User: The target is a bacterial HD domain-containing protein.

Target sequence: MNNNVETALELALKAHKGQVDKAGKTYIMHPIRVASKFKEDHLIVVALLHDVVEDTDIQLDQIESVFGKEISLAVDGLTRREGETYDEFIVRCSKNRLSRLVKMEDLKDNMDLTRLETICEKDLNRVEKYKKALDYLLSYK

Starting minibinder sequence: MSIEMISFKEALEIYREAEENYPGVEAYVDENGNLVILAVAEDDKGIYKVKILVDPKANAAIVEKEYLKKPKR

Co-folded model of the target and the binder:
């Protein structure tokens, strides 16, 4: 009973309430777009929740109590740790199946510059970083 | 116009197909905390405008469809 997609959506909507993306649109559409790429409930749930620990007040123990350890470990795998370099973080994402698959779609969504009204140098630098990370995850042995 | 109640998982499939085929999906959160998705989609009956209202408290989505013209050819 701990992989309920609708429960994950409710939590994500509450947690991200009032947040906007770089284009000024409601932030919740990012996790929804990522989740829409999957059919498996575990992946949909992790995708909906993948930024709630990173970007909101939600803690991992709250995720575990509602969704169980498999989901909380996957969300933990998608949450960058203090002192962790970006490359170390990407390597850690690759070691959990749910984290890896969600991160690949997360990167693809974040590389989509067509949603921005104006593209600046920071946007291009981010895309270059994300492309390298995606290439690493795609080549995972 | 038709109106049906579906699961959020079913609404995700409608959204994904709409986004793949038709640009211009819009979304917002209304004053009651409901997610509203406005899109254009297509099924075997034709092209339609769709409003998906997701009520997380009800664990359900309401889909309103308004068919336009049938695709030619």
């Amino acid at each position: 009973m701990n992989n309920n997609v609708e429960t994950a959506l409710e939590l994500a909507l509450k947690a991200h309430k009032g947040q906007v993306d770089k284009a000024g649109k409601t932030y919740i559409m990012h996790p929804i777009r990522v989740a829409s790429k999957f059919k498996e409930d575990h992946l949909i749930v992790v995708a909906l929740l993948h930024d709630v620990v990173e970007d909101t007040d939600i803690q991992l123990d709250q995720i575990e109590s509602v969704f169980g350890k498999e989901i909380s470990l996957a969300v933990d795998g998608l949450t960058r740790r203090e002192g962790e370099t970006y490359d170390e973080f990407i390597v850690r994402c690759s070691k959990n199946r749910l984290s890896r698959l969600v991160k690949m779609e997360d990167l693809k969504d974040n590389m989509d510059l067509t949603r921005l009204e104006t593209i600046c140098e920071k946007d291009l630098n981010r895309v270059e970083k994300y492309k390298k990370a995606l290439d690493y995850l795609l080549s995972y042995k | 116009m038709s109106i049906e109640m579906i699961s959020f998982k079913e609404a995700l499939e409608i959204y994904r197909e709409a986004e793949e085929n038709y640009p211009g999906v819009e979304a917002y959160v209304d004053e009651n905390g409901n997610l509203v998705i406005l899109a254009v989609a297509e099924d075997d009956k034709g092209i339609y405008k769709v409003k998906i209202l997701v009520d997380p408290k009800a664990n359900a989505a309401i889909v309103e469809k308004e068919y336009l013209k049938k695709p030619k050819r």

Expert: All the structures and outcomes discussed here are computed predictions, and none is a measurement.

User: What consequence does K72R in the binder have for binding to the target?

Expert: Essentially none; predicted binding is about the same. Position 72 lies in a binder loop, where neither lysine nor arginine keeps a steady hold on the target. The starting design remains the reference, meaning the best design so far, on which each new variant is built.

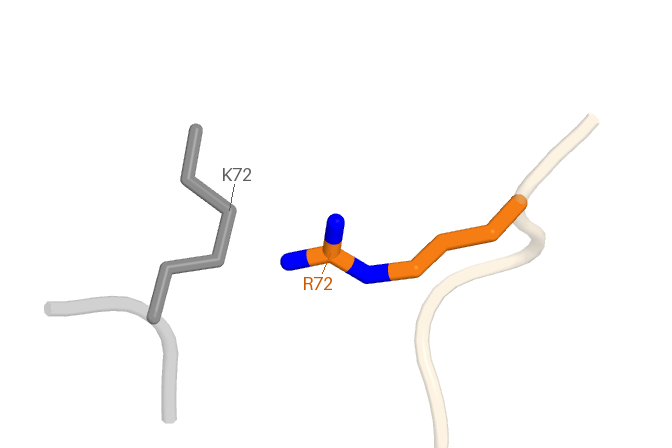
K72R is shown with the old side chain in gray and the new in orange; target residues, blue in close-ups, are too distant to appear here. Here and below, any dashes link polar atoms that lie close in one sampled model; the discussion ignores those that don't recur across predictions.

User: Would a variant with Y15H, R16H, Y28F and K57E outcompete the reference for the target?

Expert: No, it is predicted to lose. In the reference, the binder's first helix lays Y15 against target M29, I32, R33 and S36, while R16 hydrogen-bonds to the backbone of target S36. Binder Y28 and K57 only graze the surface. The variant cannot be placed reliably, so disruption of the helix contacts is only a plausible explanation.

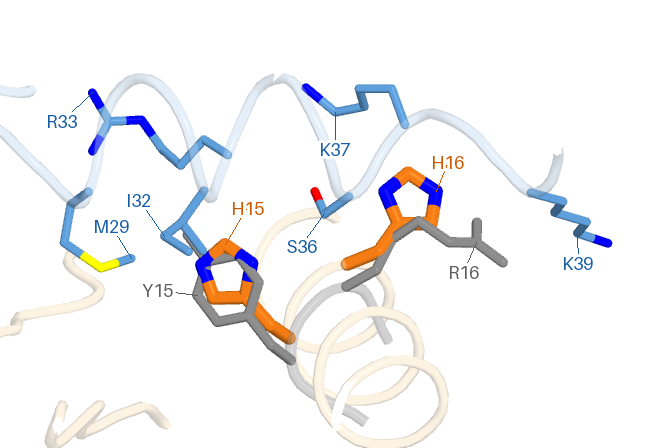
Y15H and R16H are shown with target M29, I32, R33, S36, K37 and K39.

User: Would Y15H alone be a step backward for this binder?

Expert: Yes, predicted binding worsens. Histidine still reaches target M29 and R33 but gives up tyrosine's contacts with I32 and S36. Binder L12 picks up target I44, evidently without compensating. The smaller, more polar ring may be a poor cover for the hydrophobic I32.

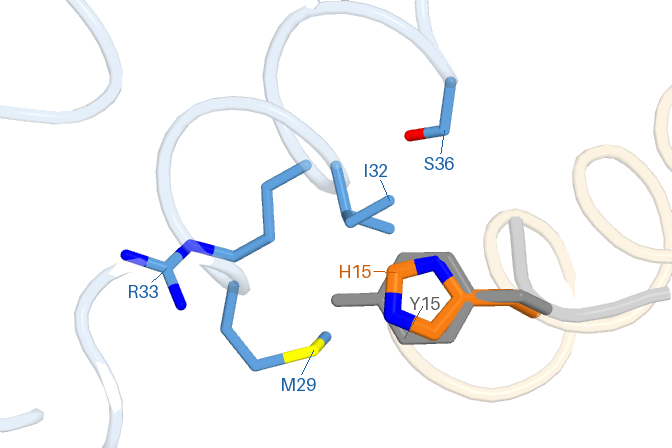
Y15H is shown with target M29, I32, R33 and S36.

User: Can you tell me whether combining K9M, R16K, A27G and L35F improves or worsens binding?

Expert: It worsens predicted binding greatly. Methionine cannot form the salt bridge that binder K9 makes with target D41. The other replacements alter side chains that meet the target too: R16 at S36, A27 at M29, and L35 at L13 and I32. No dependable bound structure emerges, and the blame cannot be divided among them.

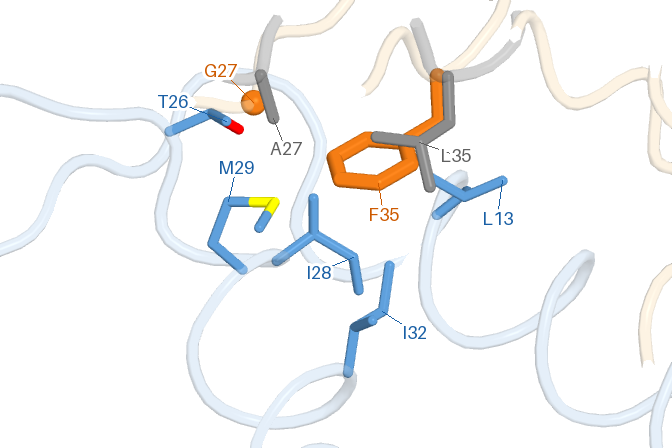
L35F and A27G are shown with target L13, T26, I28, M29 and I32.

User: Explain how Y15V, E19S, K51R and N59K together change binding.

Expert: They boost predicted binding, and this variant becomes the reference. On the binder helix, V15 keeps target I32 and S36 while releasing M29 and R33, and S19 only brushes R33 and K37, where E19 rested against R33. On the strands, K59 meets target E6 as asparagine did, now with a complementary charge, and position 51 stays out of contact.

Elsewhere, binder E20 gains a salt bridge to target K37, L12 reaches target I44 and V25 reaches target M29, although R16 loses its hydrogen bond. Smaller side chains may let the helix settle differently, but no single replacement can take the credit.

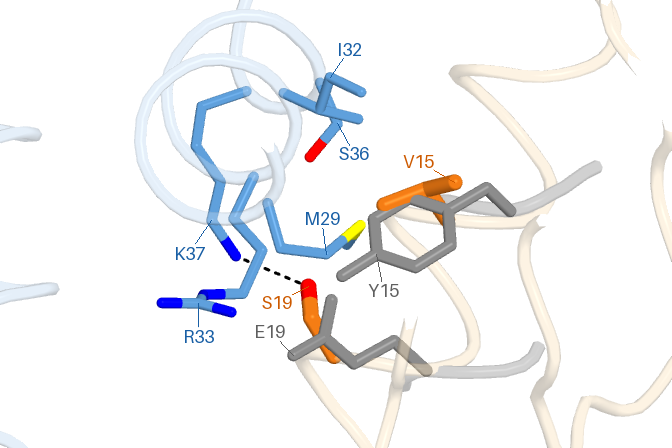
Y15V and E19S are shown with target M29, I32, R33, S36 and K37.

User: Does A11M improve complementarity at the interface?

Expert: Yes, modelled binding improves, and A11M joins the reference. Alanine at this helix position has no steady target contact, whereas methionine just reaches target L9. Binder L35 shifts from target I32 to I28, and binder V25 and P56 lose target M29 and L9, respectively. The longer nonpolar side chain may fill space near L9, though so light a contact hardly explains the gain.

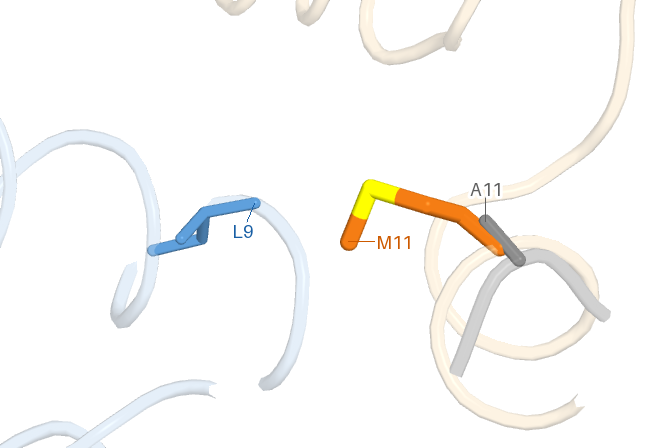
A11M is shown with target L9.

User: What consequence do F8Y and V15Y have for binding?

Expert: Binding is predicted to become weaker. Binder Y8 meets target E6 and L9 as phenylalanine does, and Y15 recovers target M29 and R33. Some other contacts appear, including the R16 hydrogen bond, but binder K9 loses target I44, and L12 loses target A35 and S36. Bulk at 15 may shift the helix, or the added hydroxyl at 8 may suit its surroundings poorly.

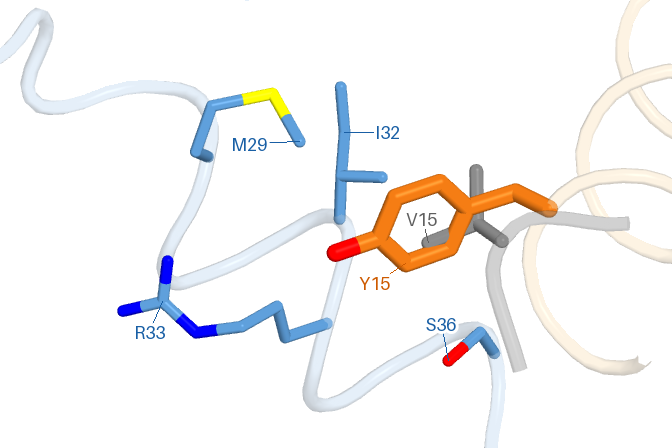
V15Y is shown with target M29, I32, R33 and S36.

User: Would the K57D variant outcompete the reference?

Expert: Plausibly not; they look evenly matched in the predictions, so the reference keeps K57. That loop lysine has no lasting target contact, while aspartate brings a negative charge near target E10. Any repulsion seems to cost little, perhaps because water screens it.

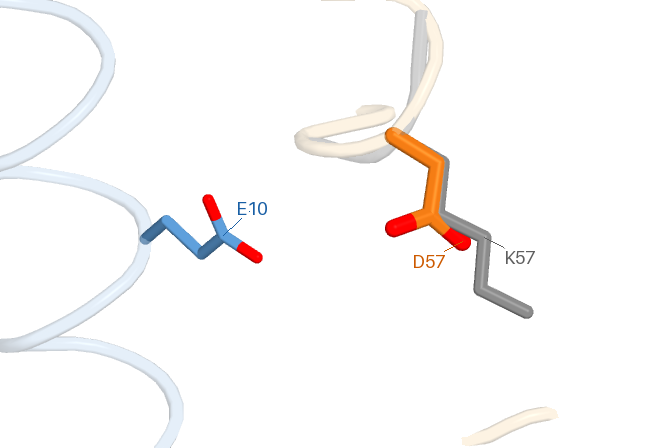
K57D is shown with target E10.

User: Would K59N with Y67L be a step backward?

Expert: Yes, computed binding worsens. Both lie on the same binder strand. Position 59 touches target E6 with either side chain, and position 67 stays off the target, so the contacts show no clear cause. Losing a positive charge beside E6 could matter, as could an effect of Y67L on the binder's own fold.

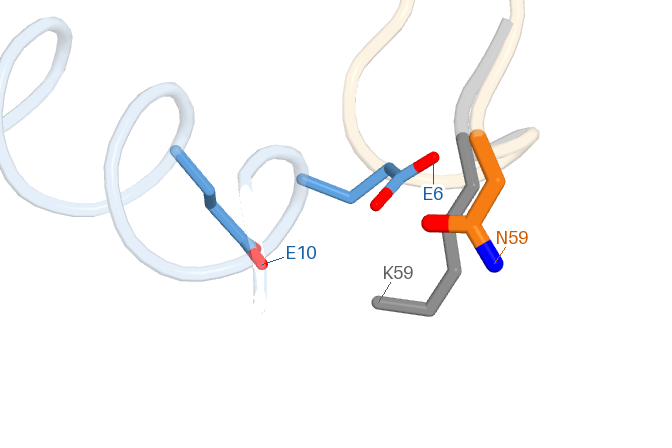
K59N is shown with target E6 and E10.

User: Can you tell me whether K9R with K59M improves or worsens binding?

Expert: The pair worsens it in the predictions. Binder R9 preserves the salt bridge to target D41 but loses lysine's nonpolar contacts with V5 and I44. Binder M59 still touches target E6, without a charge to match it. Binder L12 also loses target A35, while S19 gains a hydrogen bond to target K37. Either lysine could be the one that is missed.

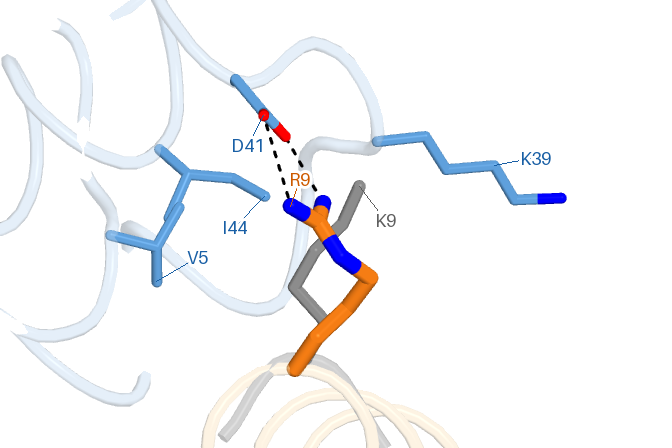
K9R is shown with target V5, K39, D41 and I44.

User: Explain briefly how F8Q, L12H, R16S and E20Q change binding.

Expert: They erode predicted binding severely. In the reference helix, F8 covers target E6 and L9, L12 fits against target A35, S36 and I44, R16 leans on target S36, and E20 pairs with target K37. The variant has no trustworthy placement on the target. Making hydrophobic anchors polar while removing a salt bridge probably strips away much of the helix's grip.

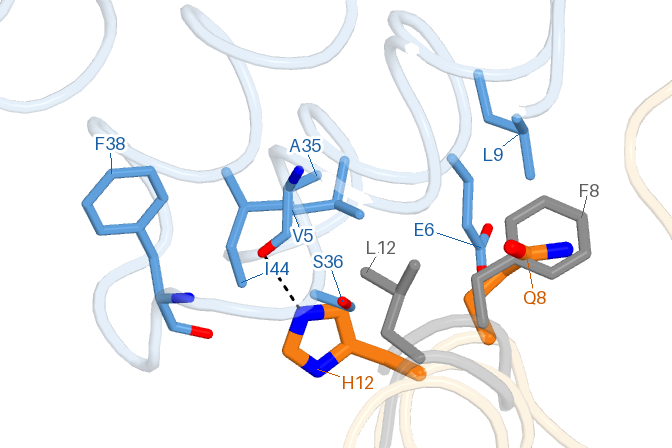
L12H and F8Q are shown with target V5, E6, L9, A35, S36, F38 and I44.

User: Does L35F by itself improve complementarity with the target?

Expert: No, binding is expected to worsen. From its binder strand, leucine contacts target L13 and I28. Phenylalanine keeps these and adds I32, but on the binder helix L12 loses target A35 as V15 gains target R33. The rigid ring may be too bulky here, gaining local contact at the expense of the overall fit.

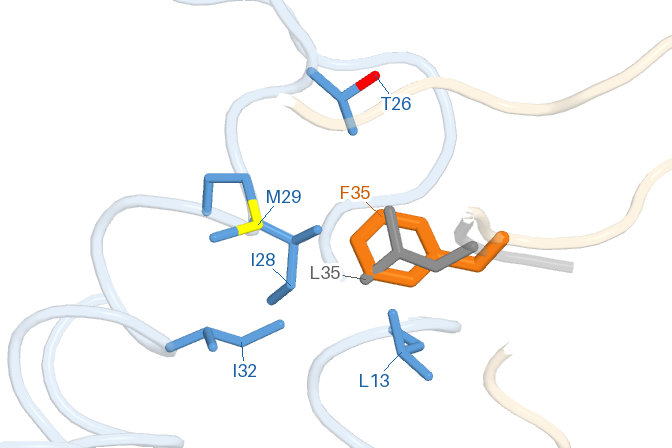
L35F is shown with target L13, T26, I28, M29 and I32.

User: What consequence do V25M, A27Y, L35Y and P56Y have for binding?

Expert: Predicted binding becomes weaker, although each tyrosine reaches more of the target. Binder Y27 keeps M29, adds K25 and T26, and hydrogen-bonds to the T26 backbone. Y35 adds target T26, Y56 adds target K14, and M25 merely skims target M29, as valine does. These gains do not explain the loss, but an aromatic ring at 35 may again be unfavorable.

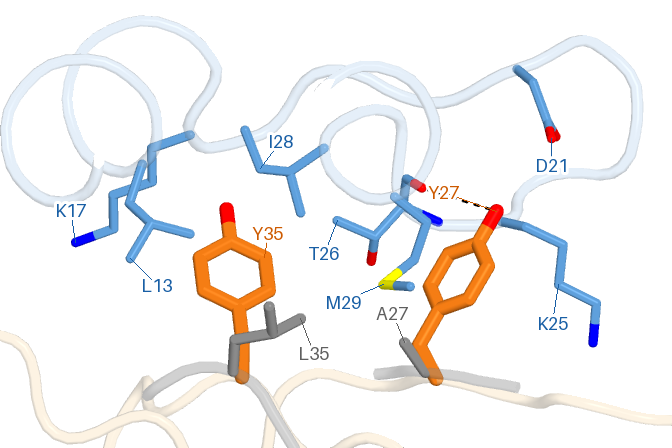
L35Y and A27Y are shown with target L13, K17, D21, K25, T26, I28 and M29.

User: Would a variant with E20R and L35M outcompete the reference?

Expert: No, it is predicted to lose by a wide margin. Reversing the charge at binder position 20 removes the salt bridge to target K37 and leaves arginine with no steady partner. Binder M35 keeps target L13 and I28 and adds I32, while K9 loses target I44. The broken charge pair is a likely cause, though methionine may contribute.

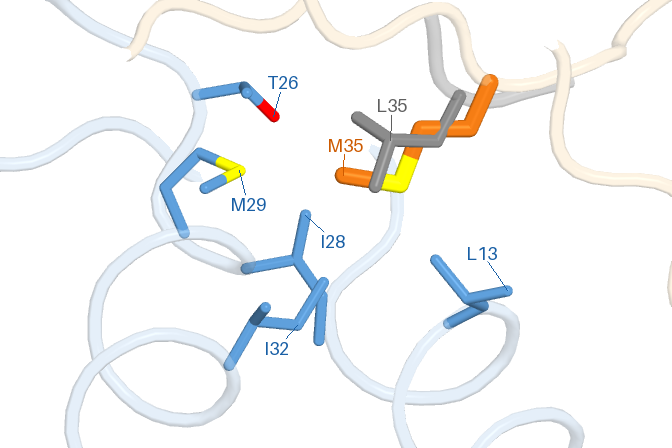
L35M is shown with target L13, T26, I28, M29 and I32.

User: Would V15D, L35F, P56V and K59H together be a step backward?

Expert: Yes, modelled binding worsens sharply, and no bound arrangement is convincing. V15D puts a charge where valine covers target I32 and S36, which is probably costly to bury. L35F is already unfavorable alone. The other replacements remove the loop proline lying against target E10 and L13 and the lysine beside target E6.

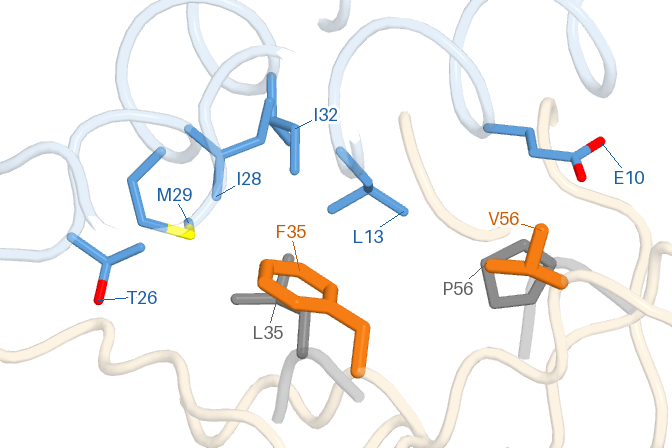
L35F and P56V are shown with target E10, L13, T26, I28, M29 and I32.

User: Can you tell me whether L12R, E20D, P56G and K59R improve or worsen binding?

Expert: They make predicted binding far worse. Binder R12 keeps target S36 and I44 and hydrogen-bonds to the backbone of F38, but loses A35 and brings a charge to a largely nonpolar site. Binder D20 still pairs with target K37. G56 gives up target L13 and scarcely reaches E10, while R59 lets go of target E6. Several of these losses may add up.

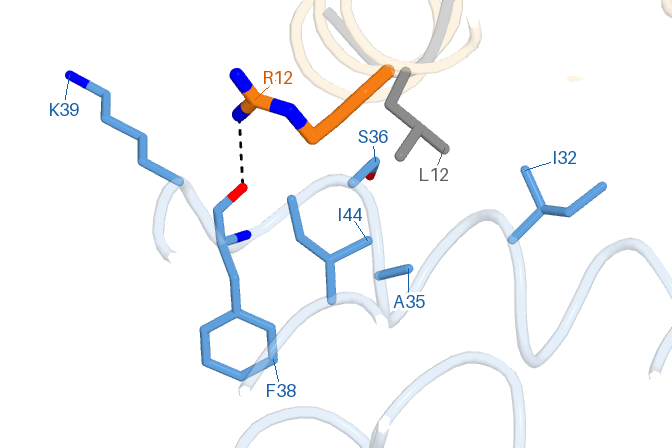
L12R is shown with target I32, A35, S36, F38, K39 and I44.

User: Explain how E20D with I37V changes binding.

Expert: The pair erodes predicted binding. Each side chain loses a carbon yet keeps its partner: binder D20 bridges to target K37, and V37, on a binder strand, touches target M29. Binder K9 loses target I44, while R16 moves away from target K39 and hydrogen-bonds to the K37 backbone. Shorter reach may force a less favorable fit, but the contacts leave the cause open.

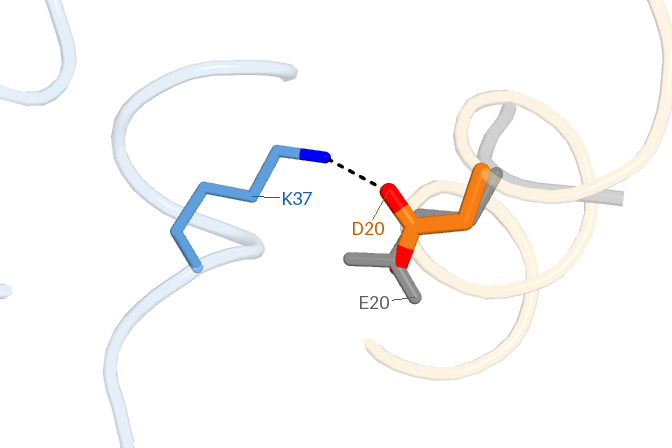
E20D is shown with target K37.

User: Do A27G and V29I improve complementarity at the interface?

Expert: Yes, predicted binding improves, and this variant becomes the reference. Both sit on one binder strand. Alanine rests on target M29, whereas glycine only brushes M29 and T26, and binder I29 grazes target T26 much as valine does. The gains come elsewhere: binder L35 reaches target M29, and S19 hydrogen-bonds to target K37. Removing the methyl group may let the binder settle around M29, but neither replacement is tested alone.

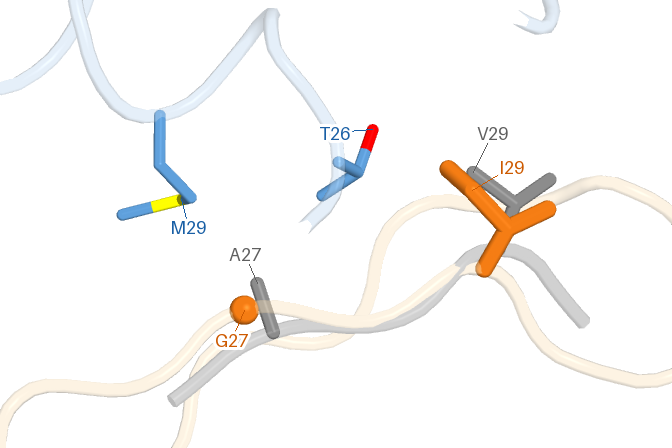
A27G and V29I are shown with target T26 and M29.

User: Which design is best overall?

Expert: The current reference, which carries A11M, Y15V, E19S, A27G, V29I, K51R and N59K. It is predicted to bind far better than the starting design, and its interface is modelled with confidence.

Final sequence: MSIEMISFKEMLEIVREASENYPGVEGYIDENGNLVILAVAEDDKGIYKVRILVDPKAKAAIVEKEYLKKPKR

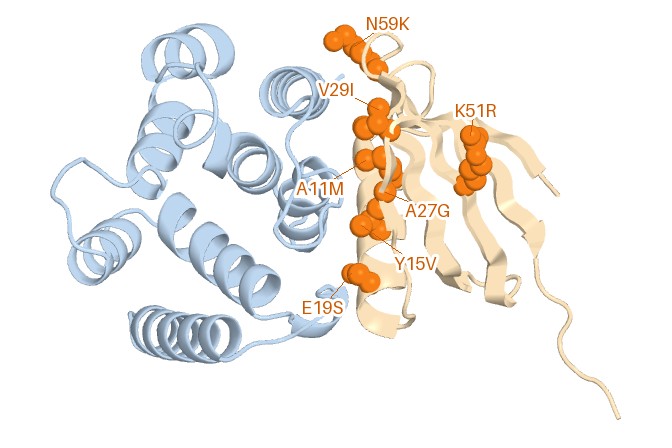
The whole final complex is shown with the target in pale blue, the binder in pale orange and the side chains that differ from the start as orange spheres.

User: What does this target want from a binder?

Expert: The predictions favor a helix with a hydrophobic face: F8 against target L9, L12 against target A35, S36 and I44, and a compact V15 against target I32 and S36. Methionine is preferred to alanine at binder position 11. Polar partners flank this face, with binder K9 pairing with target D41 while lying along V5 and I44, and S19 hydrogen-bonding to target K37. Binder E20 also seems worth keeping, since every variant replacing it fares worse, although its bridge to K37 is not among the final design's main contacts.

Beyond the helix, they favor leucine at 35 against target L13, I28 and M29, with glycine at 27 and isoleucine at 29 as a pair. The best design also holds I37 against target M29, P56 against target E10 and L13, and K59 beside target E6, though support for these comes from combined replacements.

The predictions most directly disfavor histidine at 15 and phenylalanine at 35. Combined variants also argue against polar or charged residues on the hydrophobic face, removing the charges that complement target D41, K37 and E6, and adding bulky rings merely to touch more of the target.